User: The target is cytochrome c3 from Desulfatibacillum.

Target sequence: MKKRLVKRLIILCLLAMTWAAAGWAGDAKPLSREELDMIREISREIDSSPYLGGLHYQNGVSCQDCHGVPQPGWDDPPEAEQCLSCHESREALAKLFDKELARKWGNPHESHLGDLDCAVCHKGHLASTVYCLGCHTNAPFSIPGQ

Starting binder: GKSKAENRRALEEFVAEKSKGAVKGRDVNKDYSFEELQDLVEVIKESMSKEEIQKLRDDLQKEGPKFSNDKYEFSVLALLFLLKKAL

Modelled complex:
Amino acid sequence: MKKRLVKRLIILCLLAMTWAAAGWAGDAKPLSREELDMIREISREIDSSPYLGGLHYQNGVSCQDCHGVPQPGWDDPPEAEQCLSCHESREALAKLFDKELARKWGNPHESHLGDLDCAVCHKGHLASTVYCLGCHTNAPFSIPGQ
Amino acid sequence: GKSKAENRRALEEFVAEKSKGAVKGRDVNKDYSFEELQDLVEVIKESMSKEEIQKLRDDLQKEGPKFSNDKYEFSVLALLFLLKKAL
Repeated sequence: MKKRLVKRLIILCLLAMTWAAAGWAGDAKPLSREELDMIREISREIDSSPYLGGLHYQNGVSCQDCHGVPQPGWDDPPEAEQCLSCHESREALAKLFDKELARKWGNPHESHLGDLDCAVCHKGHLASTVYCLGCHTNAPFSIPGQ
Repeated sequence: GKSKAENRRALEEFVAEKSKGAVKGRDVNKDYSFEELQDLVEVIKESMSKEEIQKLRDDLQKEGPKFSNDKYEFSVLALLFLLKKAL
């Protein structure tokens, strides 16, 4: 009786492990040692980083608040929903933009290109760039974390 | 194999090509696996001097953000990291 119970528990554990392994193989692969080393380097530097991720981190915004997970990897980019959970809407951001610059040059948060991904301009761990300047070369726009 | 100049151009074209999809809003997050970037950097280590790799890294840090959305930020960061280890 104990041997049959142990055998059934082992089978159930093996089935659970195969289901979990199949989920991993279908959704995400584990990070390599070198990928983890890269993430540790980013984490070590974030507290003093001049980029947008550092500016947020210094104000109590965690890796999970931007990425949705505490240890982000290849498949864990921030989505607009995480940004807007605090910033409310593109419309709200547009209202905060300098009205004189918007009148002369257009509003970056009301782009004639439609709803651009936030990350087209806003980089967490690299210098942020104003994508609009590719065409509007003389616009005096700045962006946090540039 | 190929000359150092040919390998540098190939890397620059590879990074530029993979970055274009991000700007157009294409779903191209599969274009840059970490393993593929490791393989590319191994080729670079065999064909480029440390001075050339440093120059490439400096150029990538300056120009890489201009061609990426957030989905490709990880690829640029990975390249910068792997190139730093090659120095």

Expert: All structures and binding changes discussed here are computed, and none has been checked by measurement.

User: With the starting binder as the template, what do Phe34 to Leu, Gln61 to Thr and Phe74 to Val do?

Expert: Together they are expected to hurt. The binder's Phe34 lies against target Glu34 and Glu35, and its Phe74 against target Met38, Gly73 and Trp74. In a shifted pose, both smaller replacements touch only Trp74, while binder position 61 loses a marginal contact with target Tyr51. Reduced hydrophobic coverage is a plausible cause.

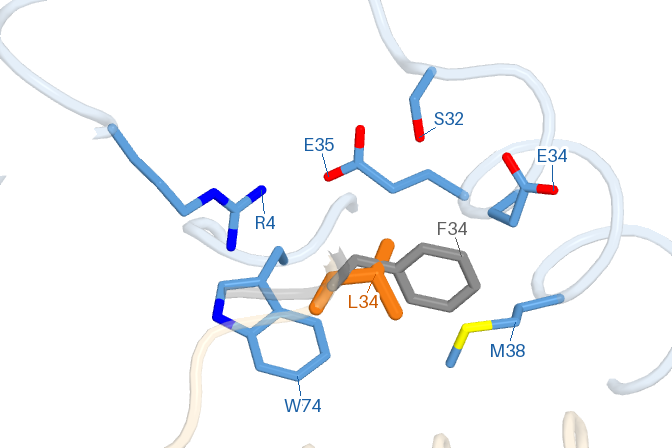
Phe34 to Leu near target Glu34, Glu35 and Trp74, with the old side chain gray, the new one orange and target residues blue. These views use one predicted model apiece and draw its polar contacts as dashes; the text follows the consensus of the predictions, so the two can differ.

User: What about Val23 to Pro with Phe67 to Leu?

Expert: Computed binding stays about level, so the template stands. The pose moves, but neither of these binder loop positions holds a lasting contact with the target before or after.

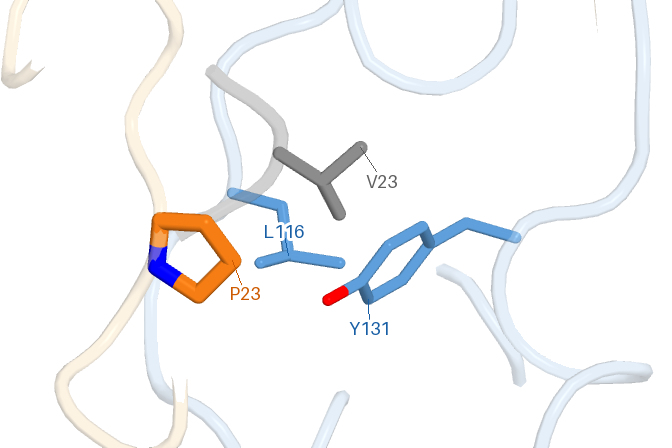
Val23 to Pro, with the old binder overlaid on the new pose and target Leu116 and Tyr131 drawn.

User: And Asp70 to Pro alone?

Expert: This is expected to help, and the mutant becomes the template. At the start of the binder's fifth helix, Asp70 touches target Ala119; proline keeps that contact and adds Asp117. Proline often suits a helix's first turn, and removing a negative charge near Asp117 may also contribute. As the pose adjusts, binder Phe34 reaches target Trp74, though binder Ser68 loses its backbone hydrogen bond to target Lys123.

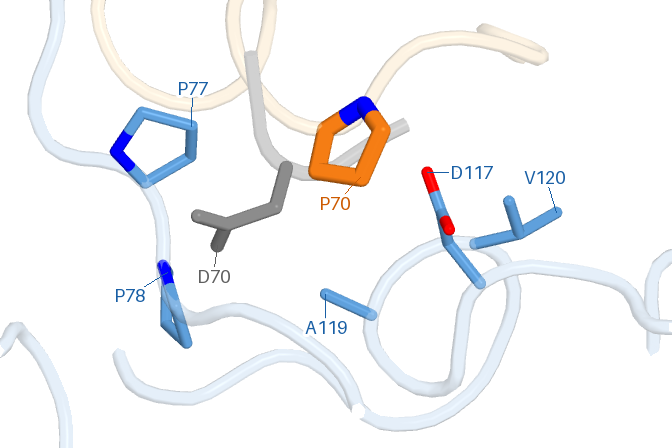
Asp70 to Pro beside target Asp117, Ala119 and Val120.

User: How do Pro65 to Asn, Phe74 to Leu and Ser75 to Pro fare?

Expert: Computed binding goes up, and all three pass into the template. Binder Pro65 has no stable contact by now, whereas asparagine's amide hydrogen-bonds to the backbone of target Ala127. In the fifth helix, Leu74 keeps target Met38 and Trp74 but gives up Ile39 and Gly73, and Pro75 rests against the Trp74 ring that serine only grazes. Binder Glu73 also gains a hydrogen bond to target Leu126's backbone. Credit belongs to the combination.

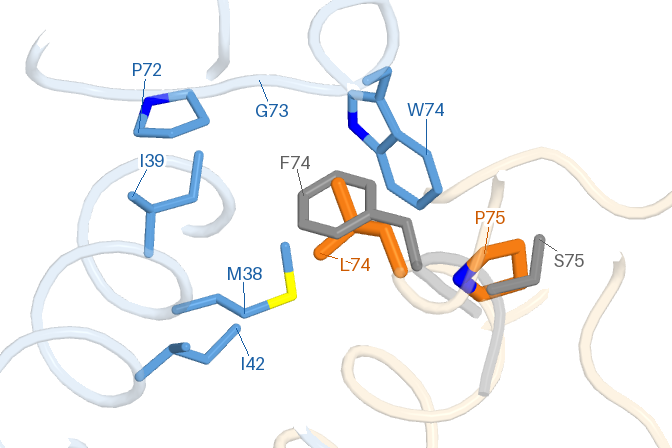
Phe74 to Leu and Ser75 to Pro around target Met38, Ile39 and Trp74.

User: What happens with Tyr72 to Leu and Lys84 to Arg?

Expert: The pair is expected to hurt, and the template is unchanged. Binder Tyr72 leans on target Pro77, a contact leucine does not keep. Binder Lys84 forms salt bridges with target Glu41 and Glu45, but arginine, despite having the same charge, holds only Glu41. Either loss could matter.

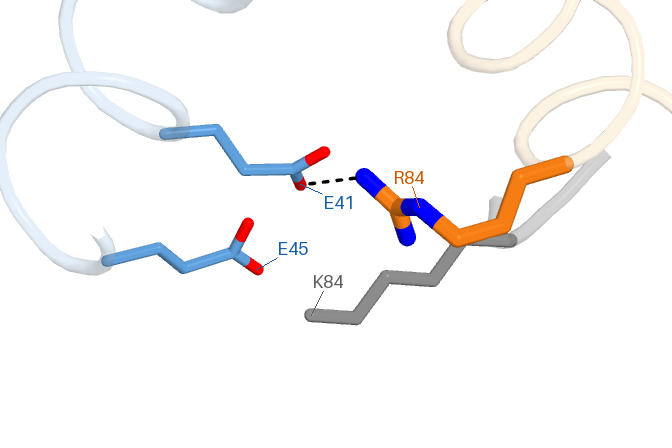
Lys84 to Arg facing target Glu41 and Glu45.

User: Suppose we take Pro75 to Ala and Phe81 to Leu.

Expert: Computed binding goes down, so neither is kept. Alanine hardly reaches the target Trp74 that proline lies against. Binder Phe81 spans Glu34, Asp37, Met38 and Glu41 along a target helix, while leucine covers just Met38 and Glu41. Both mutations shrink a nonpolar contact surface, which may explain the drop.

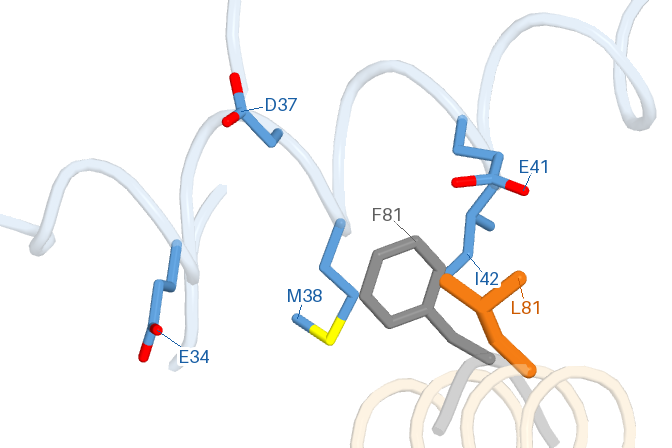
Phe81 to Leu against target Glu34, Asp37, Met38 and Glu41.

User: What of Phe34 to Gln with Gln38 to Glu?

Expert: These are expected to hurt badly, and the template stays. In the binder's third helix, Phe34 contacts target Glu34, Glu35, Met38 and Trp74, and Gln38 hydrogen-bonds to Glu34. The mutant cannot be placed reliably, so its contacts are unknown. Losing an aromatic ring while putting a negative charge beside a target glutamate is a likely explanation.

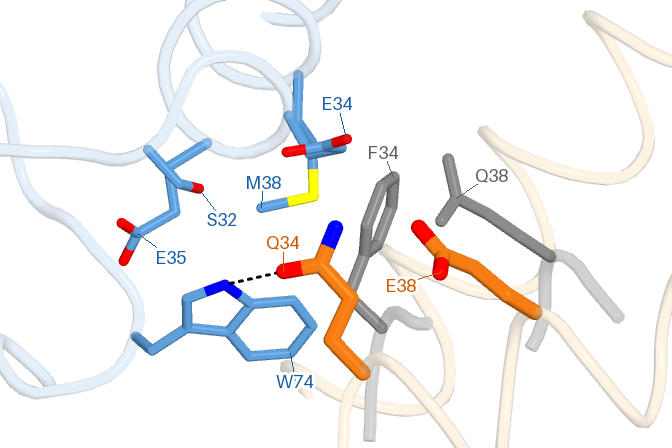
Phe34 to Gln and Gln38 to Glu, with target Glu34, Glu35, Met38 and Trp74.

User: How about Asp31 to Met and Ser68 to Lys?

Expert: Computed binding goes up, making this mutant the template. In the binder's loop, Ser68 only brushes target Lys123 and Leu126, whereas the longer lysine lies along Val120 and Tyr131 and hydrogen-bonds to the tyrosine. Neighboring binder Phe67 now settles against Lys123 and Leu126, with a backbone hydrogen bond to Lys123. Binder position 31 has no persistent contact either way, so the loop seems the likelier source, though the mutations are not separated.

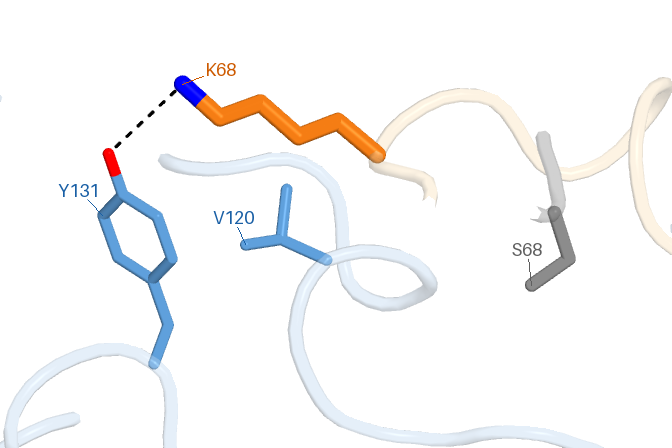
Ser68 to Lys near target Val120 and Tyr131, with the old binder overlaid on the new pose.

User: What does Phe67 to Leu do on its own in this template?

Expert: Computed binding goes down sharply, so phenylalanine stays. Leucine preserves the backbone hydrogen bond to target Lys123 but loses the ring's contacts with Lys123 and Leu126, and the pose shifts. The same mutation belongs to the earlier neutral pair, where Phe67 is not engaged with the target. The ring appears to matter once the loop brings it into the interface.

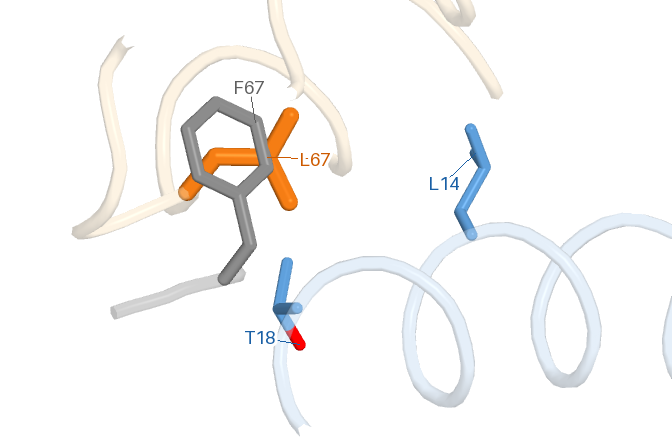
Phe67 to Leu, with the old binder overlaid on the new pose and target Leu14 and Thr18 drawn.

User: And Val76 to Ile with Phe81 to Lys?

Expert: This mutant is expected to hurt and is set aside. Binder position 76 touches target Leu126 with either side chain. Lys81 forms salt bridges with target Glu41 and Glu45 and touches Ile42, but leaves Glu34, Asp37 and Met38. Meanwhile binder Lys84 and Lys85 lose their bridges to target Glu41 and Glu34, so the new charge seems to displace existing pairings.

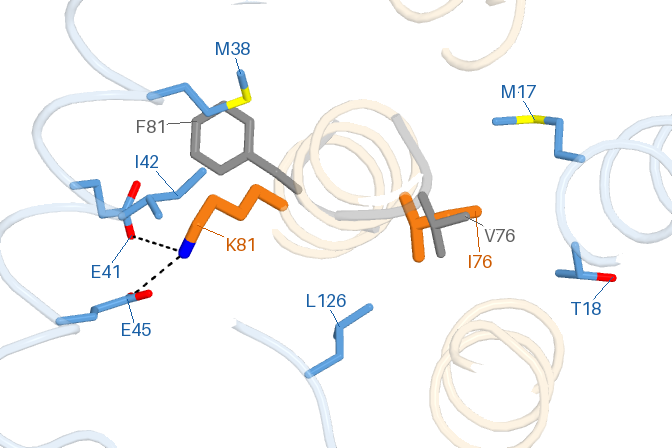
Phe81 to Lys and Val76 to Ile near target Glu41, Glu45 and Leu126, with the old binder overlaid on the new pose.

User: What comes of Phe34 to His, Lys68 to Leu and Phe81 to Met?

Expert: A large fall in computed binding leaves the template in place. The binder adopts a different pose, where His34 retains only target Glu35 and Leu68 lacks lysine's hold on target Val120 and Tyr131. Met81 meets target Met38, Glu41 and Ile42 but not Glu34 or Asp37. With separate regions disturbed together, no single mutation can be blamed.

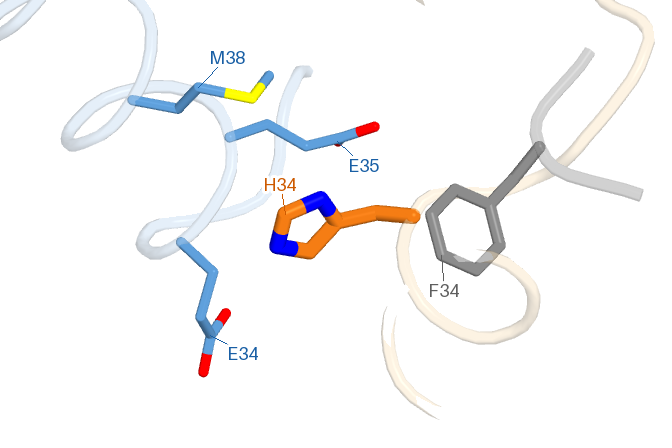
Phe34 to His near target Glu34, Glu35 and Met38, with the old binder overlaid on the new pose.

User: What about Lys71 to Tyr, Leu77 to Ala and Phe81 to Lys?

Expert: They are expected to hurt considerably, and none carries forward. Binder Tyr71 keeps lysine's contact with target Pro77 and adds Asp75. Binder Leu77 reaches target Ile42, His125 and Leu126, but the short alanine touches only Leu126. Lys81 pairs with target Glu45 while leaving Glu34 and Asp37. Stripping two large hydrophobic side chains from one helix face probably outweighs the additions.

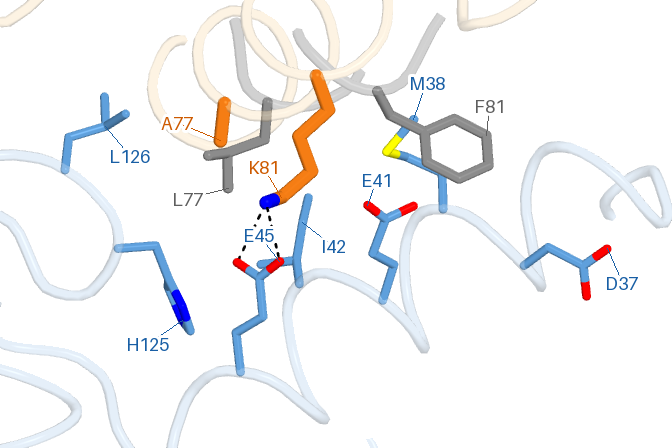
Phe81 to Lys and Leu77 to Ala, with target Ile42, Glu45, His125 and Leu126.

User: And Val23 to Pro with Lys71 to Tyr?

Expert: Computed binding goes down, so the template holds. Binder position 23 stays out of steady contact, Tyr71 again touches target Asp75 and Pro77, and binder Asn29 gains hydrogen bonds to target Asp75 and the Trp74 backbone. These contacts do not explain the decline, although losing a positive charge near acidic target residues might.

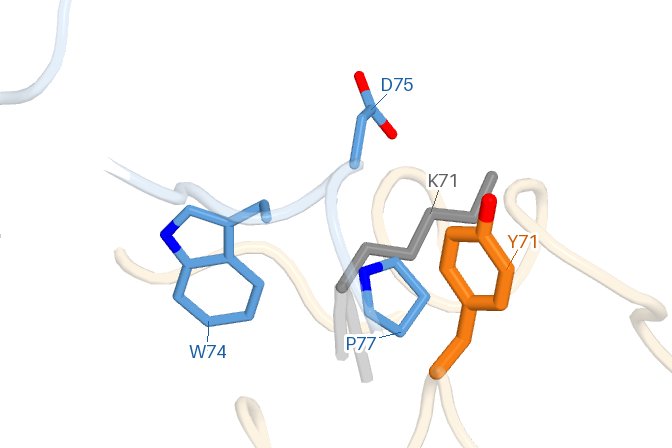
Lys71 to Tyr beside target Trp74, Asp75 and Pro77, with the old binder overlaid on the new pose.

User: How does Lys71 to Tyr do alongside Phe81 to Lys?

Expert: It is expected to hurt a great deal, and the template is retained. Tyr71 adds target Asp75 as before, and Lys81 bridges to target Glu41 and Glu45. However, position 81 leaves target Glu34 and Asp37, binder Gln38 loses its hydrogen bond to Glu34, and binder Lys84 loses Glu41. Exposed salt bridges, which compete with water, may be poor substitutes for the ring's broad contact.

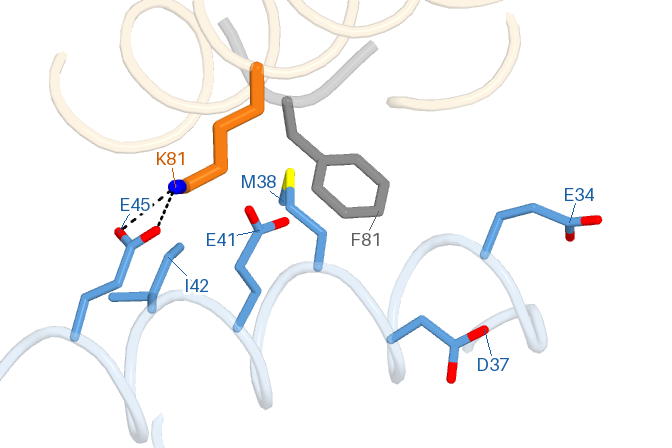
Phe81 to Lys along target Glu34, Asp37, Glu41 and Glu45.

User: What if Phe67 to Leu, Leu77 to Ala and Phe81 to Lys come together?

Expert: Computed binding goes down steeply, and the mutant is dropped. No dependable pose emerges, so its contacts cannot be read. In the template, these binder side chains together cover target Lys123, His125, Leu126 and the helix around Met38, so much of the hydrophobic interface is presumably gone.

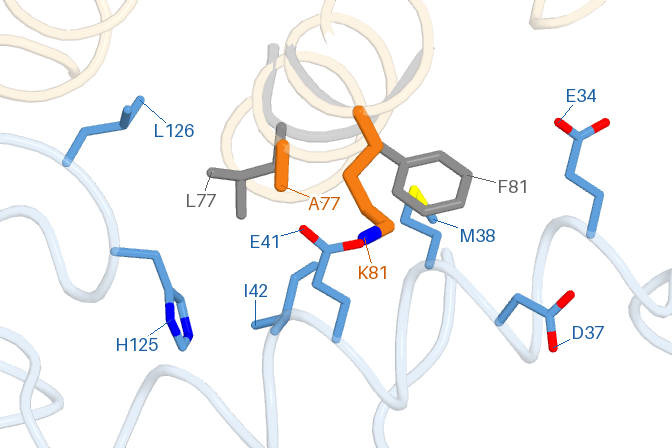
Phe81 to Lys and Leu77 to Ala, overlaid on the template's pose near target Met38, Ile42 and Leu126.

User: And just Phe67 to Leu with Phe81 to Lys?

Expert: This too is expected to hurt severely, leaving the template as it is. Leu67 retains only the backbone hydrogen bond to target Lys123. Lys81 pairs with target Glu45, but binder Lys84 and Lys85 lose their salt bridges. Since Phe67 to Leu is very costly alone, lysine's share is unclear.

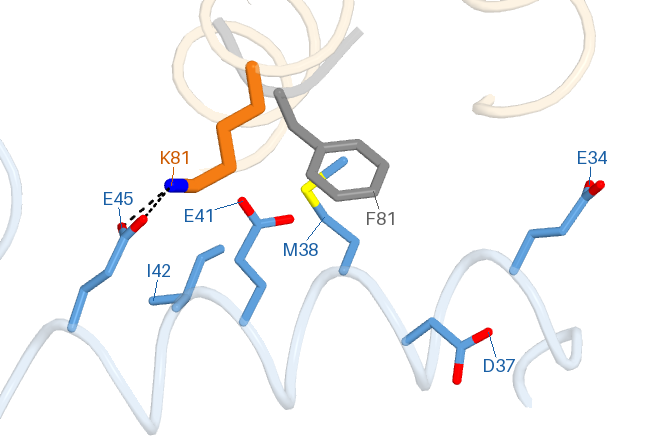
Phe81 to Lys near target Met38, Glu41, Ile42 and Glu45.

User: Which design is best overall, and what does this target want?

Expert: The best carries Asp31 to Met, Pro65 to Asn, Ser68 to Lys, Asp70 to Pro, Phe74 to Leu and Ser75 to Pro. Its computed binding is far above the starting binder's, and its interface is predicted with confidence.

Final binder: GKSKAENRRALEEFVAEKSKGAVKGRDVNKMYSFEELQDLVEVIKESMSKEEIQKLRDDLQKEGNKFKNPKYELPVLALLFLLKKAL

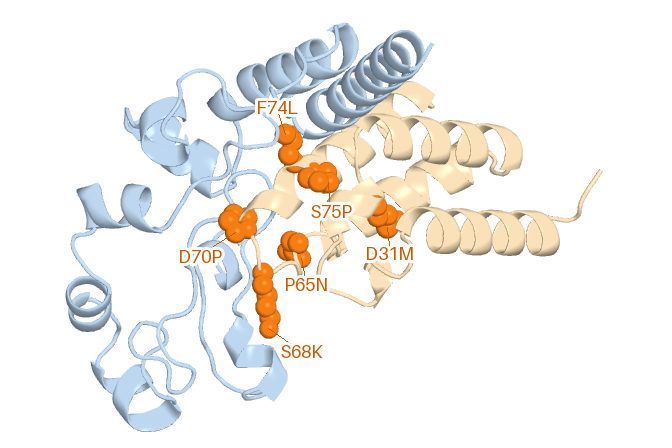
The whole final complex, with the target pale blue, the binder pale orange and side chains that differ from the start as orange spheres.

The predictions favor broad hydrophobic coverage. Binder Phe34, Leu74, Pro75 and Phe81 cover the target's Met38 and Trp74 region, while binder Phe67 and Leu77 meet target Leu126. Proline at binder position 70 and phenylalanine at 67 have the most direct support, as both are tested singly.

Around this core, they favor well-placed polar groups: binder Asn65 and Glu73 bonding to the target backbone from Gly124 to Ala127, Lys68 reaching target Tyr131, and Gln38, Lys84 and Lys85 meeting target Glu34 and Glu41.

They argue against shrinking Phe67 and, on the evidence of combined mutations, against replacing binder Phe34, Lys71, Leu77 or Phe81. Even beside the target's acidic helix, every mutant that trades Phe81 for lysine has lower computed binding.